Interviewer: The target is a LytTR family transcriptional regulator from Emticicia, possibly one domain of it. Every structure and every effect discussed here is computed; nothing has been measured at the bench.
Target sequence: MNEEKIAIGARMSVDPENIVLLKANQNYTQLYLDNGRMLIVATTLKVLEQRFLTTNSFYRLDRAHMVNLSYMKNYEVNVGKVIMKNHQEISISRRRRNGFDSFLNEHYNPFNKN
Starting binder, the first template: MDEELKRAAVRAYRRFIEELAPELPNQTFEFLVDPDDLDPDDVDPGDFDPNIPFTVYVRDNGTLVIIVEQR

Computed backbone of the complex, before any changes:
């Protein structure tokens, strides 16, 4: 299959398969890559979220974080903690947990073997 | 011309880089800058923190990259 790159601003595009998570910081977005690099662009997370909608593995956890579920190492449901393969940990508010749980069950179910 | 454009990029984003670098002491990061977003007449002469090592280069497509390495 051909890779589909996503424009992130500053004349640059990325392969979403290489992105672990995106984090908003002020008017900038930090993109954490699977090789330990971190990119920063002036494109907001809100705008990038719309561009990443074509990739079903991304989920907006809160106003500051969007994660690639392909890089989720663990999800501690009882405490609402998402642990990424790069060791970053993101807490999900109780209000947001039901939506995340539903998304995982319907679109990205780690209990189903392919 | 590249050196003036590189200085303009650092001046435009210096404050954010200086705020972010201490928060991420073990992270190398790359600030991607569109040269069309720069004002070459920006004359903020403030010193960049000499303890924050950075490099600036220009990609073939014209993107300026400020690389901050902090071991």
């Amino acid at each position: 299959m051909n890779e589909e790159k996503i424009a992130i601003g500053a004349r640059m595009s990325v392969d979403p398969e290489n992105i672990v998570l995106l984090k908003a910081n002020q008017n900038y977005t930090q993109l954490y890559l699977d090789n330990g690099r971190m990119l920063i662009v002036a494109t907001t997370l809100k705008v990038l979220e719309q561009r990443f909608l074509t990739t079903n593995s991304f989920y907006r956890l809160d106003r500051a974080h969007m994660v690639n579920l392909s890089y989720m190492k663990n999800y501690e449901v009882n405490v609402g903690k998402v642990i990424m393969k790069n060791h970053q940990e993101i807490s999900i508010s109780r209000r947001r947990r039901n939506g995340f749980d539903s998304f995982l069950n319907e679109h990205y179910n780690p209990f189903n073997k392919n | 011309m590249d050196e003036e454009l590189k200085r303009a990029a650092v001046r435009a984003y210096r404050r954010f880089i200086e705020e972010l670098a201490p928060e991420l002491p073990n992270q190398t990061f790359e600030f991607l800058v569109d040269p069309d977003d720069l004002d070459p007449d920006d004359v903020d002469p403030g010193d960049f923190d000499p303890n924050i090592p950075f490099t600036v280069y220009v990609r073939d497509n014209g993107t300026l990259v400020i690389i901050v390495e902090q071991r």
The first variant carries three mutations: glutamate 30 to glutamine and leucine 32 to glutamate, both in the binder's first strand, and aspartate 36 to glutamine in the loop after it. What happens?

Designer: The predicted effect is strongly negative, and the template stays. In the template, Glu30 forms a salt bridge with the target's Arg37, Asp36 forms one with the target's Arg11, and Leu32 rests against the target's Met12, Leu39 and Val41. The variant has no reliable modelled placement, so its new contacts can't be read. A likely reason is that two charge pairs are given up while a charge enters a greasy spot.

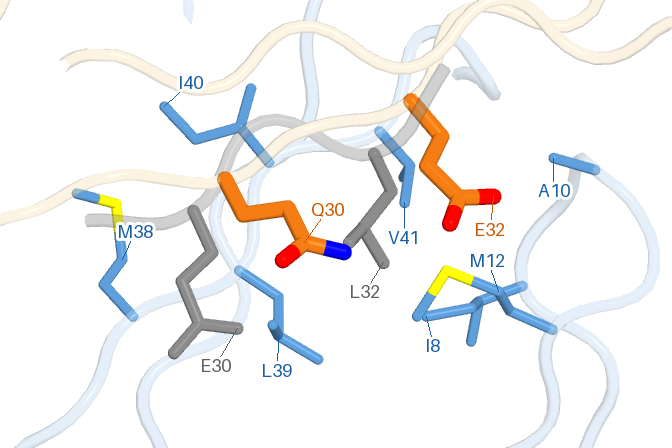
Leucine 32 to glutamate and glutamate 30 to glutamine, with old side chains gray, new ones orange and target residues blue, including Met12, Leu39 and Val41. These views use one predicted model apiece and draw its polar contacts as dashes; a bond that most other predictions lack is treated as absent in the text.

Interviewer: Next, leucine 32 to isoleucine, aspartate 34 to glutamate in the following loop, and glycine 62 to aspartate at the start of strand 3.

Designer: Strongly negative again, by prediction, so nothing is carried forward. Template Asp34 pairs with the target's Arg11 and touches Ala10, while Gly62 only grazes Arg11. These mutations are conservative in charge or greasiness, except at Gly62, where a side chain appears for the first time. The model can't place the variant with confidence, and the contacts don't say which mutation is to blame.

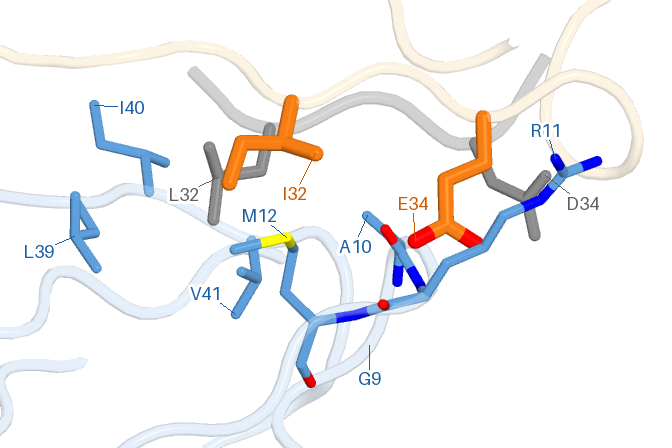
Leucine 32 to isoleucine and aspartate 34 to glutamate, laid onto the earlier design's pose, near the target's Ala10, Arg11, Met12 and Leu39.

Interviewer: Then glutamine 27 to isoleucine, in the loop before strand 1, with glycine 62 to tryptophan and threonine 63 to arginine in strand 3.

Designer: The predicted effect is negative, and large; the template is unchanged. Gln27's side chain hydrogen-bonds to the backbone of the target's Gly36 and lies on Met38. Thr63's side chain bonds to the backbone of the target's Ala10 and touches Met12. No dependable pose emerges for the variant. Isoleucine can't form Gln27's hydrogen bond, which probably hurts, though two bulky newcomers arrive with it.

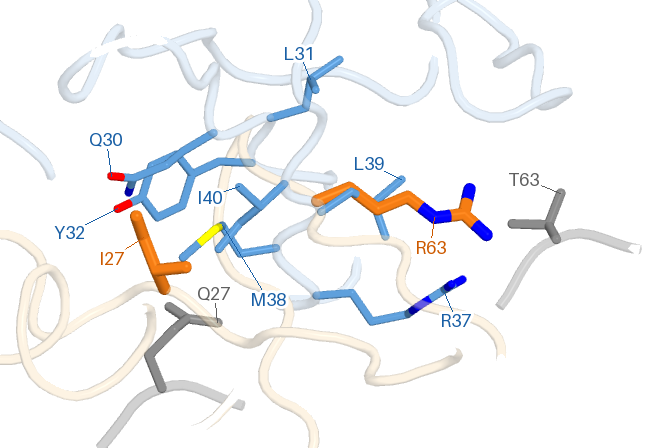
Threonine 63 to arginine and glutamine 27 to isoleucine, laid onto the earlier design's pose, near the target's Tyr32, Arg37 and Met38.

Interviewer: Moving to helix 1: tyrosine 13 to glutamine, glutamate 19 to glutamine, and leucine 20 to phenylalanine.

Designer: This variant is predicted to be worse, and it is set aside. Tyr13 sits on the target's Tyr28 in the template, whereas Gln13 holds no steady contact. Gln19 swaps a hydrogen bond to the target's Gln26 for contact with Tyr28. Phe20 reaches Asn25, Tyr28 and Ile40, but neighboring Phe16 loses its contacts with Tyr28 and Ile40. Perhaps the larger ring at 20 displaces Phe16, so contact is traded rather than added.

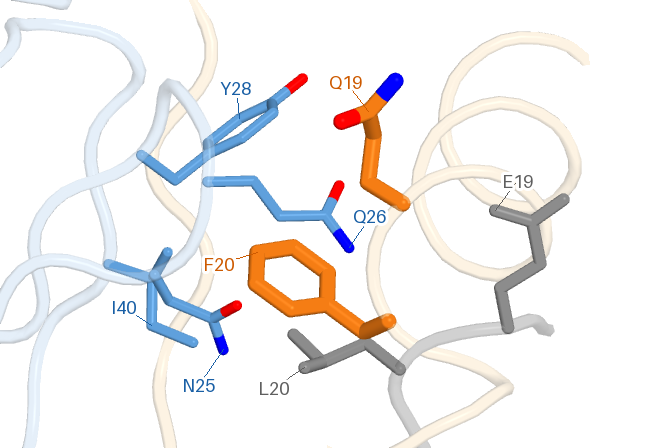
Leucine 20 to phenylalanine and glutamate 19 to glutamine, with the old binder laid onto the new pose, near the target's Asn25, Gln26, Tyr28 and Ile40.

Interviewer: What about glutamate 23 to tyrosine at the helix's far end, proline 35 to alanine in the loop after strand 1, and glycine 62 to serine?

Designer: The effect is negative by a wide margin in the predictions, and the template stands. Glu23 has only slight contact with the target's Asn25, Gly62 has little with Arg11, and Pro35 rests against Arg11. With no trustworthy pose for the variant, its contacts can't explain the size of the drop. Alanine does offer Arg11 less surface than proline, which may contribute.

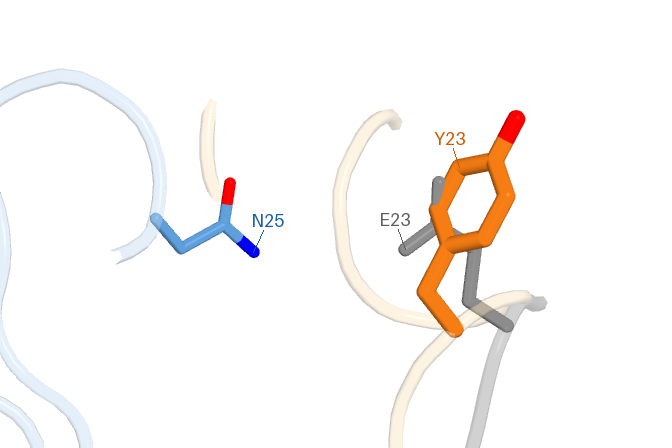
Glutamate 23 to tyrosine, laid onto the earlier design's pose, near the target's Asn25.

Interviewer: Now a pair of mutations: glutamate 30 to aspartate and aspartate 36 to tryptophan.

Designer: Strongly negative, according to the predictions, with no change to the template. Asp30 still shows the salt bridge to the target's Arg37, the backbone pairing with Met38 and Ile40, and the contact with Leu39. Trp36 lies against the target's Arg11 but can't form a salt bridge, since it carries no charge. That loss is the likelier culprit, though Pro35 also comes away from Arg11. A new hydrogen bond from Glu19 to the target's Tyr28 doesn't make up for it.

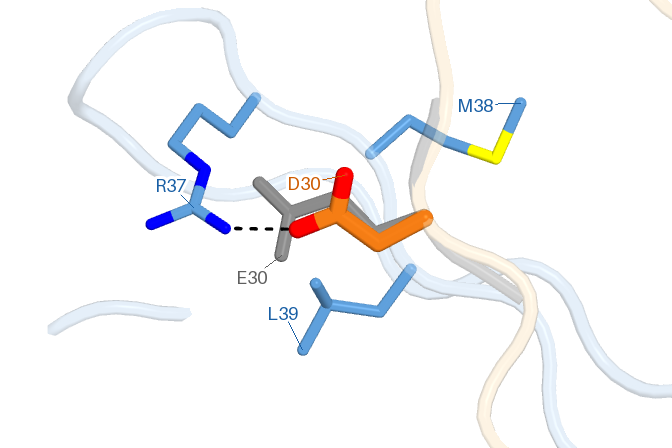
Glutamate 30 to aspartate, near the target's Arg37, Met38 and Leu39.

Interviewer: The next variant combines glutamate 4 to alanine, early in helix 1, threonine 28 to valine, just before strand 1, and phenylalanine 31 to valine within it.

Designer: The predicted effect is negative, so none of the three is kept. Position 4 touches nothing before or after, and position 28 has only marginal contact with the target's Met38 either way. Phe31 spans the target's Tyr28 and Ile40; the smaller Val31 keeps only Ile40. Gln27 also loses its contact with Met38. Less buried surface is a plausible reason, but the variant doesn't isolate it.

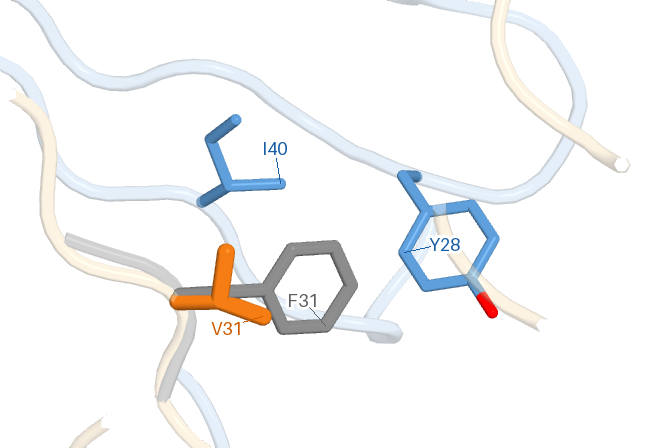
Phenylalanine 31 to valine, near the target's Tyr28 and Ile40.

Interviewer: Consider phenylalanine 16 to tyrosine, in the middle of helix 1, with glutamine 27 to asparagine.

Designer: By prediction this is heavily negative, and the template holds. Phe16 touches the target's Asn25, Gln26, Tyr28 and Ile40; Tyr16 keeps only the last two. Asn27 loses both the hydrogen bond to Gly36's backbone and the contact with Met38. Asparagine is shorter than glutamine, so it probably can't reach them.

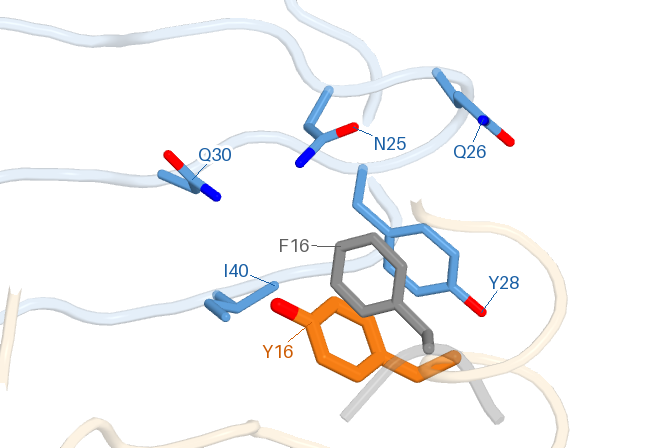
Phenylalanine 16 to tyrosine, near the target's Asn25, Gln26, Tyr28 and Ile40.

Interviewer: And the same phenylalanine 16 to tyrosine, this time with glutamate 30 to arginine?

Designer: Again the predicted effect is strongly negative and the template remains. Glu30's partner is the target's Arg37, so arginine there sets positive charge against positive charge. Repulsion is a reasonable inference, but the variant has no dependable pose to confirm it, and tyrosine 16 may share the cost.

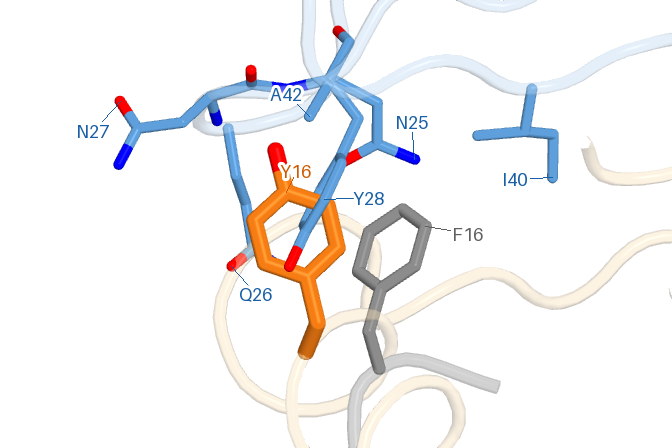
Phenylalanine 16 to tyrosine, laid onto the earlier design's pose, near the target's Asn25, Gln26, Tyr28 and Ile40.

Interviewer: Back to strand 1 and the loop before it: glutamine 27 to glutamate and leucine 32 to isoleucine.

Designer: Negative in the predictions, and not carried forward. Glu27 drops the bond to Gly36's backbone and instead hydrogen-bonds to the target's Tyr32, while still touching Met38. Ile32 keeps Met12, Val41 and the backbone pairing with Ile40 but loses Leu39. Helix 1 gains contacts with the target's Tyr28 and Asn25, yet Pro35, Arg59 and Thr63 each lose one. The new contacts apparently don't repay the old ones; which mutation costs more stays open.

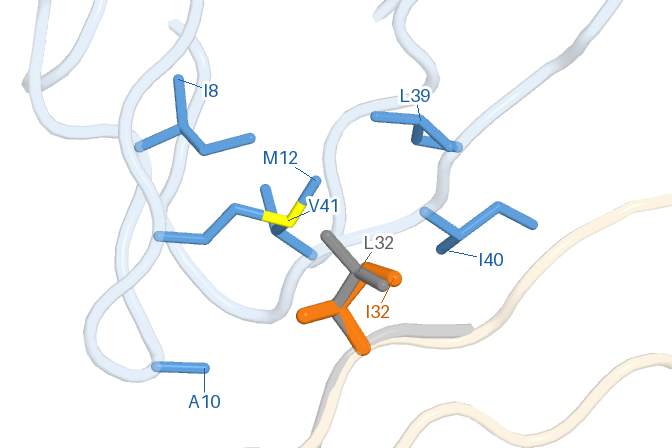
Leucine 32 to isoleucine, near the target's Met12, Leu39, Ile40 and Val41.

Interviewer: Phenylalanine 31 to valine returns, now with arginine 59 to leucine in strand 2 and glutamine 70 to glutamate near the end of the chain.

Designer: The predicted effect is essentially neutral, and the template is kept. Val31 again holds Ile40 and gives up Tyr28, and Gln27 again loses Met38. Leu59 still touches the target's Met12, as Arg59 does, and position 70 meets nothing. Leucine is greasy like Met12, which may be why the swap at 59 is tolerated.

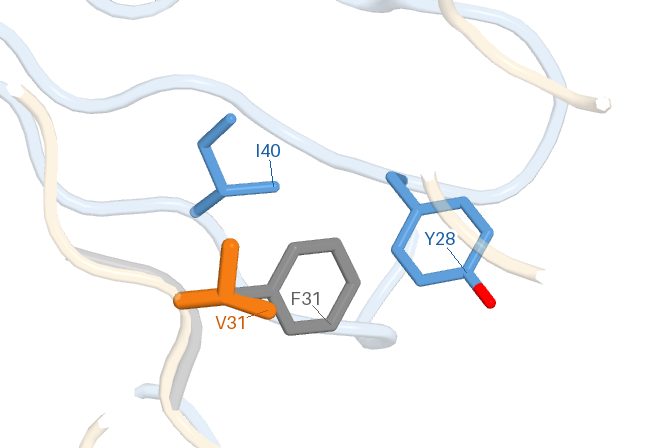
Phenylalanine 31 to valine, near the target's Tyr28 and Ile40.

Interviewer: Two helix 1 mutations next: tyrosine 13 to histidine and glutamate 19 to glutamine.

Designer: The predicted effect is positive, and both mutations enter the template. His13 keeps the contact with the target's Tyr28 and adds a hydrogen bond to it. Gln19 retains the bond to Gln26, and Leu24, in the loop after the helix, now touches Met38. Histidine is both aromatic and polar, which probably suits a tyrosine neighbor, although the variant doesn't separate the two mutations.

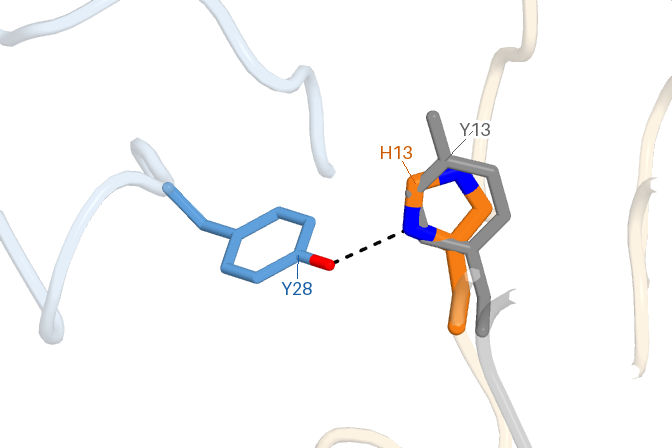
Tyrosine 13 to histidine, near the target's Tyr28.

Interviewer: On that new template, the variant takes alanine 12 to arginine, phenylalanine 16 to histidine, and phenylalanine 31 to isoleucine.

Designer: Positive once more, by prediction, and all three join the template. The contacts don't explain it: His16 keeps only the target's Tyr28 out of Phe16's four partners, Ile31 keeps Ile40 but not Tyr28, and Arg12 has just a marginal touch on Tyr28. The predicted gain belongs to the set, not to any one mutation.

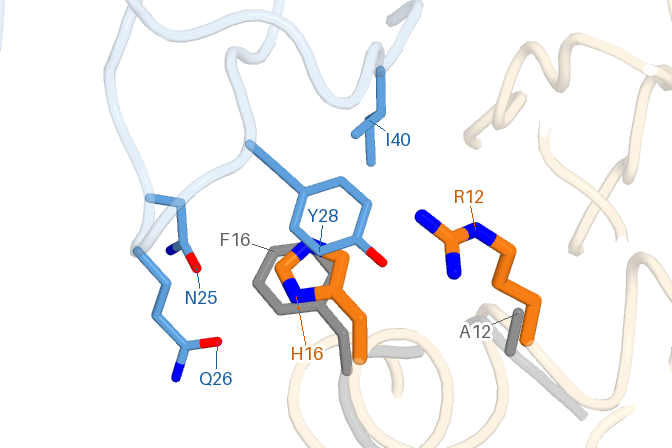
Phenylalanine 16 to histidine and alanine 12 to arginine, near the target's Asn25, Gln26, Tyr28 and Ile40.

Interviewer: From there, histidine 16 to leucine, glutamate 30 to glutamine, and threonine 63 to phenylalanine.

Designer: The predicted effect is strongly negative, and the template stays put. Leu16 actually gains the target's Ile40. Gln30 keeps its backbone pairing and Leu39 but, being neutral, loses the salt bridge to Arg37. Phe63 can't replace threonine's side-chain hydrogen bond to Ala10's backbone. Gln19, Asp34 and Pro35 lose contacts too. The lost polar links are the likely problem.

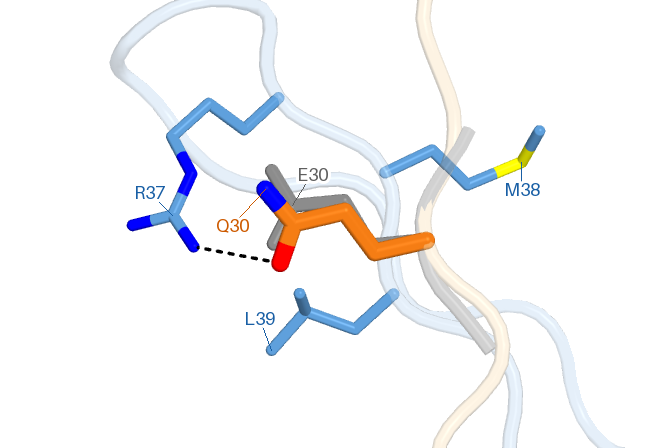
Glutamate 30 to glutamine, near the target's Arg37, Met38 and Leu39.

Interviewer: Now threonine 28 to phenylalanine, proline 35 to tryptophan, and arginine 59 to isoleucine.

Designer: Strongly negative in the predictions; nothing is adopted. In the template, Thr28 scarcely meets the target's Met38, Pro35 lies on Arg11, and Arg59 lies on Met12. The variant gives no reliable pose, so the contacts offer no explanation. Two much bulkier side chains in the loops could be hard to accommodate, but that is only a guess.

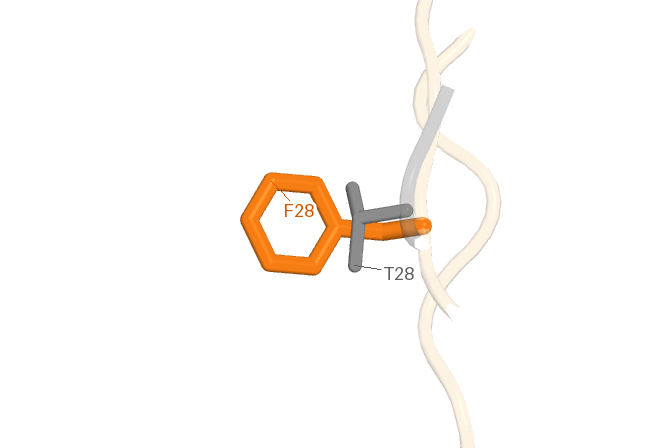
Threonine 28 to phenylalanine, laid onto the earlier design's pose, with no target residue close enough to be drawn.

Interviewer: Leucine 24 to glutamate, then, together with threonine 28 to valine.

Designer: The predictions put this far below the template, a large negative effect. Leu24 touches the target's Met38, but Glu24 has no steady contact, and Gln27 lets go of Met38 as well. Leu20 picks up Ile40, which isn't enough. A charged side chain is a poor match for greasy methionine, so glutamate 24 is a sensible suspect.

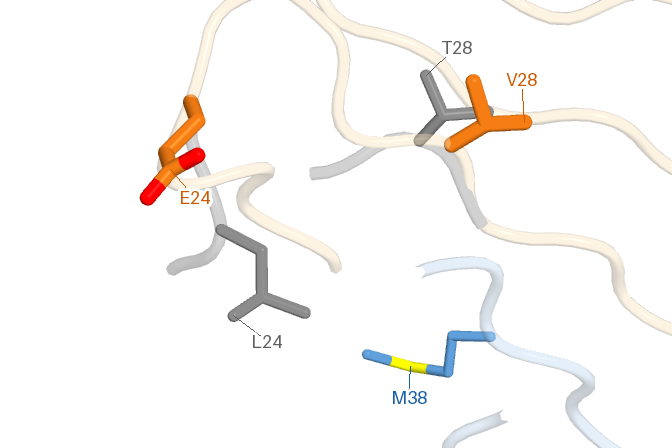
Threonine 28 to valine and leucine 24 to glutamate, near the target's Met38.

Interviewer: The following variant has alanine 9 to asparagine in helix 1, phenylalanine 54 to valine in strand 2, and glutamate 69 to arginine near the chain's end.

Designer: Here the predicted effect is positive, and all three mutations are carried forward. None of these positions touches the target before or after. Elsewhere, Arg12 gains a hydrogen bond to the target's Tyr28, while Asp34 loses its salt bridge with Arg11. The contacts don't account clearly for the improvement.

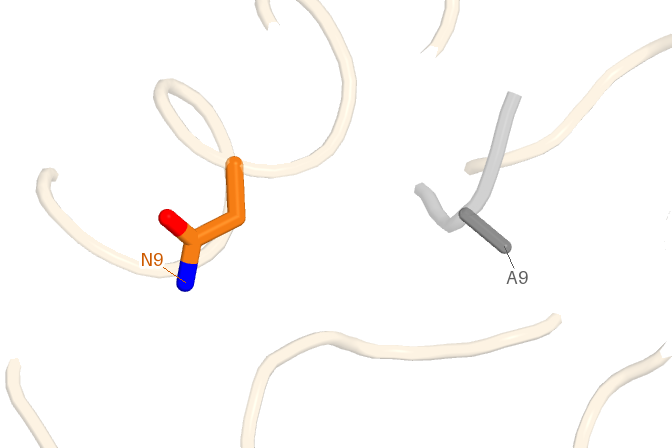
Alanine 9 to asparagine, with the old binder laid onto the new pose and no target residue close enough to be drawn.

Interviewer: With those in place, try histidine 16 to isoleucine, isoleucine 31 to valine, and arginine 59 to leucine.

Designer: There is no real predicted change, so the template is retained. Ile16 keeps the target's Tyr28 but loses Asn25. Val31 still meets Ile40, and Leu59 still meets Met12. Asp34 regains its salt bridge with Arg11, with no overall benefit. The greasy replacements probably preserve enough of the same contacts to break even.

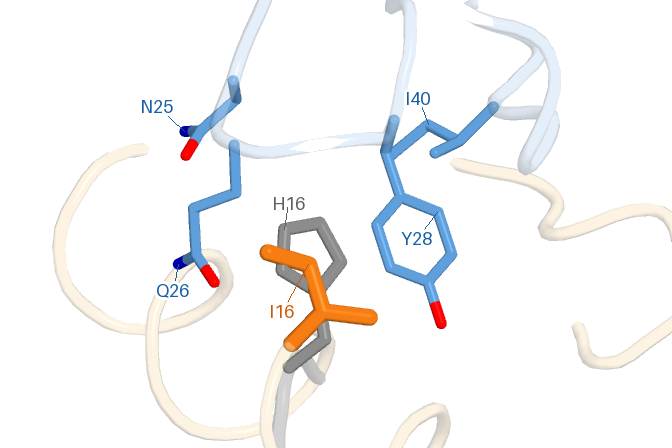
Histidine 16 to isoleucine, near the target's Asn25, Gln26, Tyr28 and Ile40.

Interviewer: And arginine 12 to lysine, leucine 20 to serine, and phenylalanine 29 to tyrosine in strand 1?

Designer: The predicted effect is strongly negative, and the template stands. Lys12 loses the hydrogen bond to the target's Tyr28. Ser20 gives up light contact with Gln30, Met38 and Ile40 for equally light contact with Asn25 and Gln26. Tyr29 keeps Met38 and Ile40, and Asp34's salt bridge returns. Small, polar serine probably suits that greasy edge poorly, but the three mutations can't be separated.

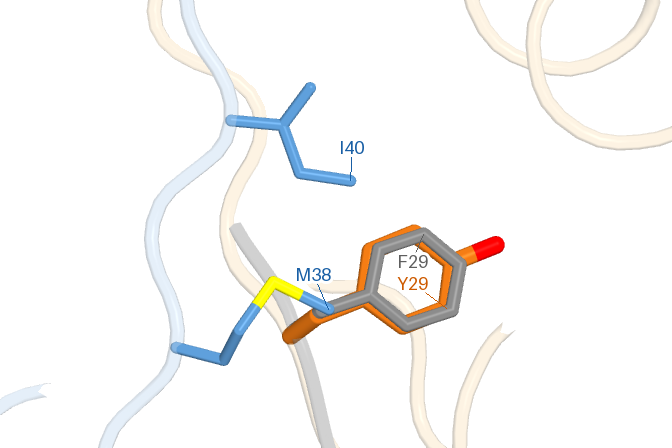
Phenylalanine 29 to tyrosine, near the target's Met38 and Ile40.

Interviewer: Which design finishes on top?

Designer: The template that gains asparagine 9, valine 54 and arginine 69. It also carries arginine 12, histidine 13, histidine 16, glutamine 19 and isoleucine 31, and its predicted improvement over the starting binder is large.
Final design: MDEELKRANVRRHRRHIEQLAPELPNQTFEILVDPDDLDPDDVDPGDFDPNIPVTVYVRDNGTLVIIVRQR

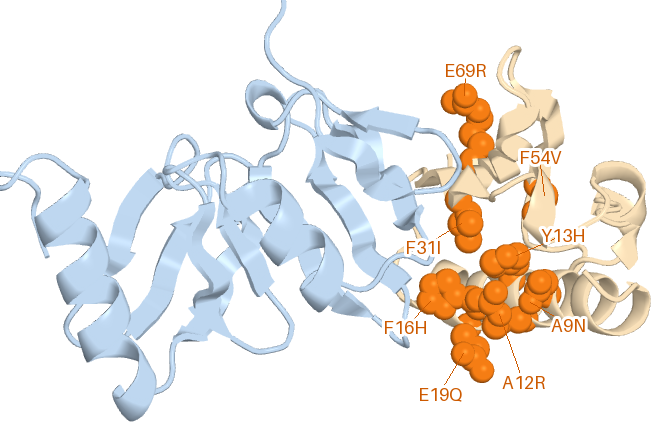
The whole final complex, with the target pale blue, the binder pale orange, and side chains that differ from the start shown as orange spheres.

Interviewer: So what does this target want from a binder?

Designer: The predictions favor a strand that pairs with the target's Met38 and Ile40, flanked by well-matched side chains. Position 30 wants glutamate facing Arg37: glutamine, aspartate and arginine all appear only in strongly negative variants, though never alone. Position 32 favors leucine among Met12, Leu39 and Val41; glutamate and isoleucine both come with losses. Position 31 needs something greasy against Ile40, and isoleucine or valine can serve.

On the helix, position 13 favors an aromatic side chain against Tyr28, with histidine in the best design and glutamine losing contact. Position 16 accepts histidine, and perhaps isoleucine, while tyrosine appears only in poor company. Arginine 12 can add a hydrogen bond to Tyr28.

In the loops, the predictions favor glutamine 27 for Gly36's backbone, leucine 24 for Met38, and aspartate 36 for Arg11. Asp34's salt bridge comes and goes without tracking the outcome, so it looks less decisive. Threonine 63 seems worth keeping for its bond to Ala10's backbone, as does glycine 62, whose three replacements all sit in strongly negative variants. Position 59 tolerates arginine or leucine beside Met12.

What to avoid, then, is charge against the greasy patch, loss of the partners for Arg37 and Arg11, and bulk in the tight loops. Most mutations come in groups, so these remain leanings rather than rules.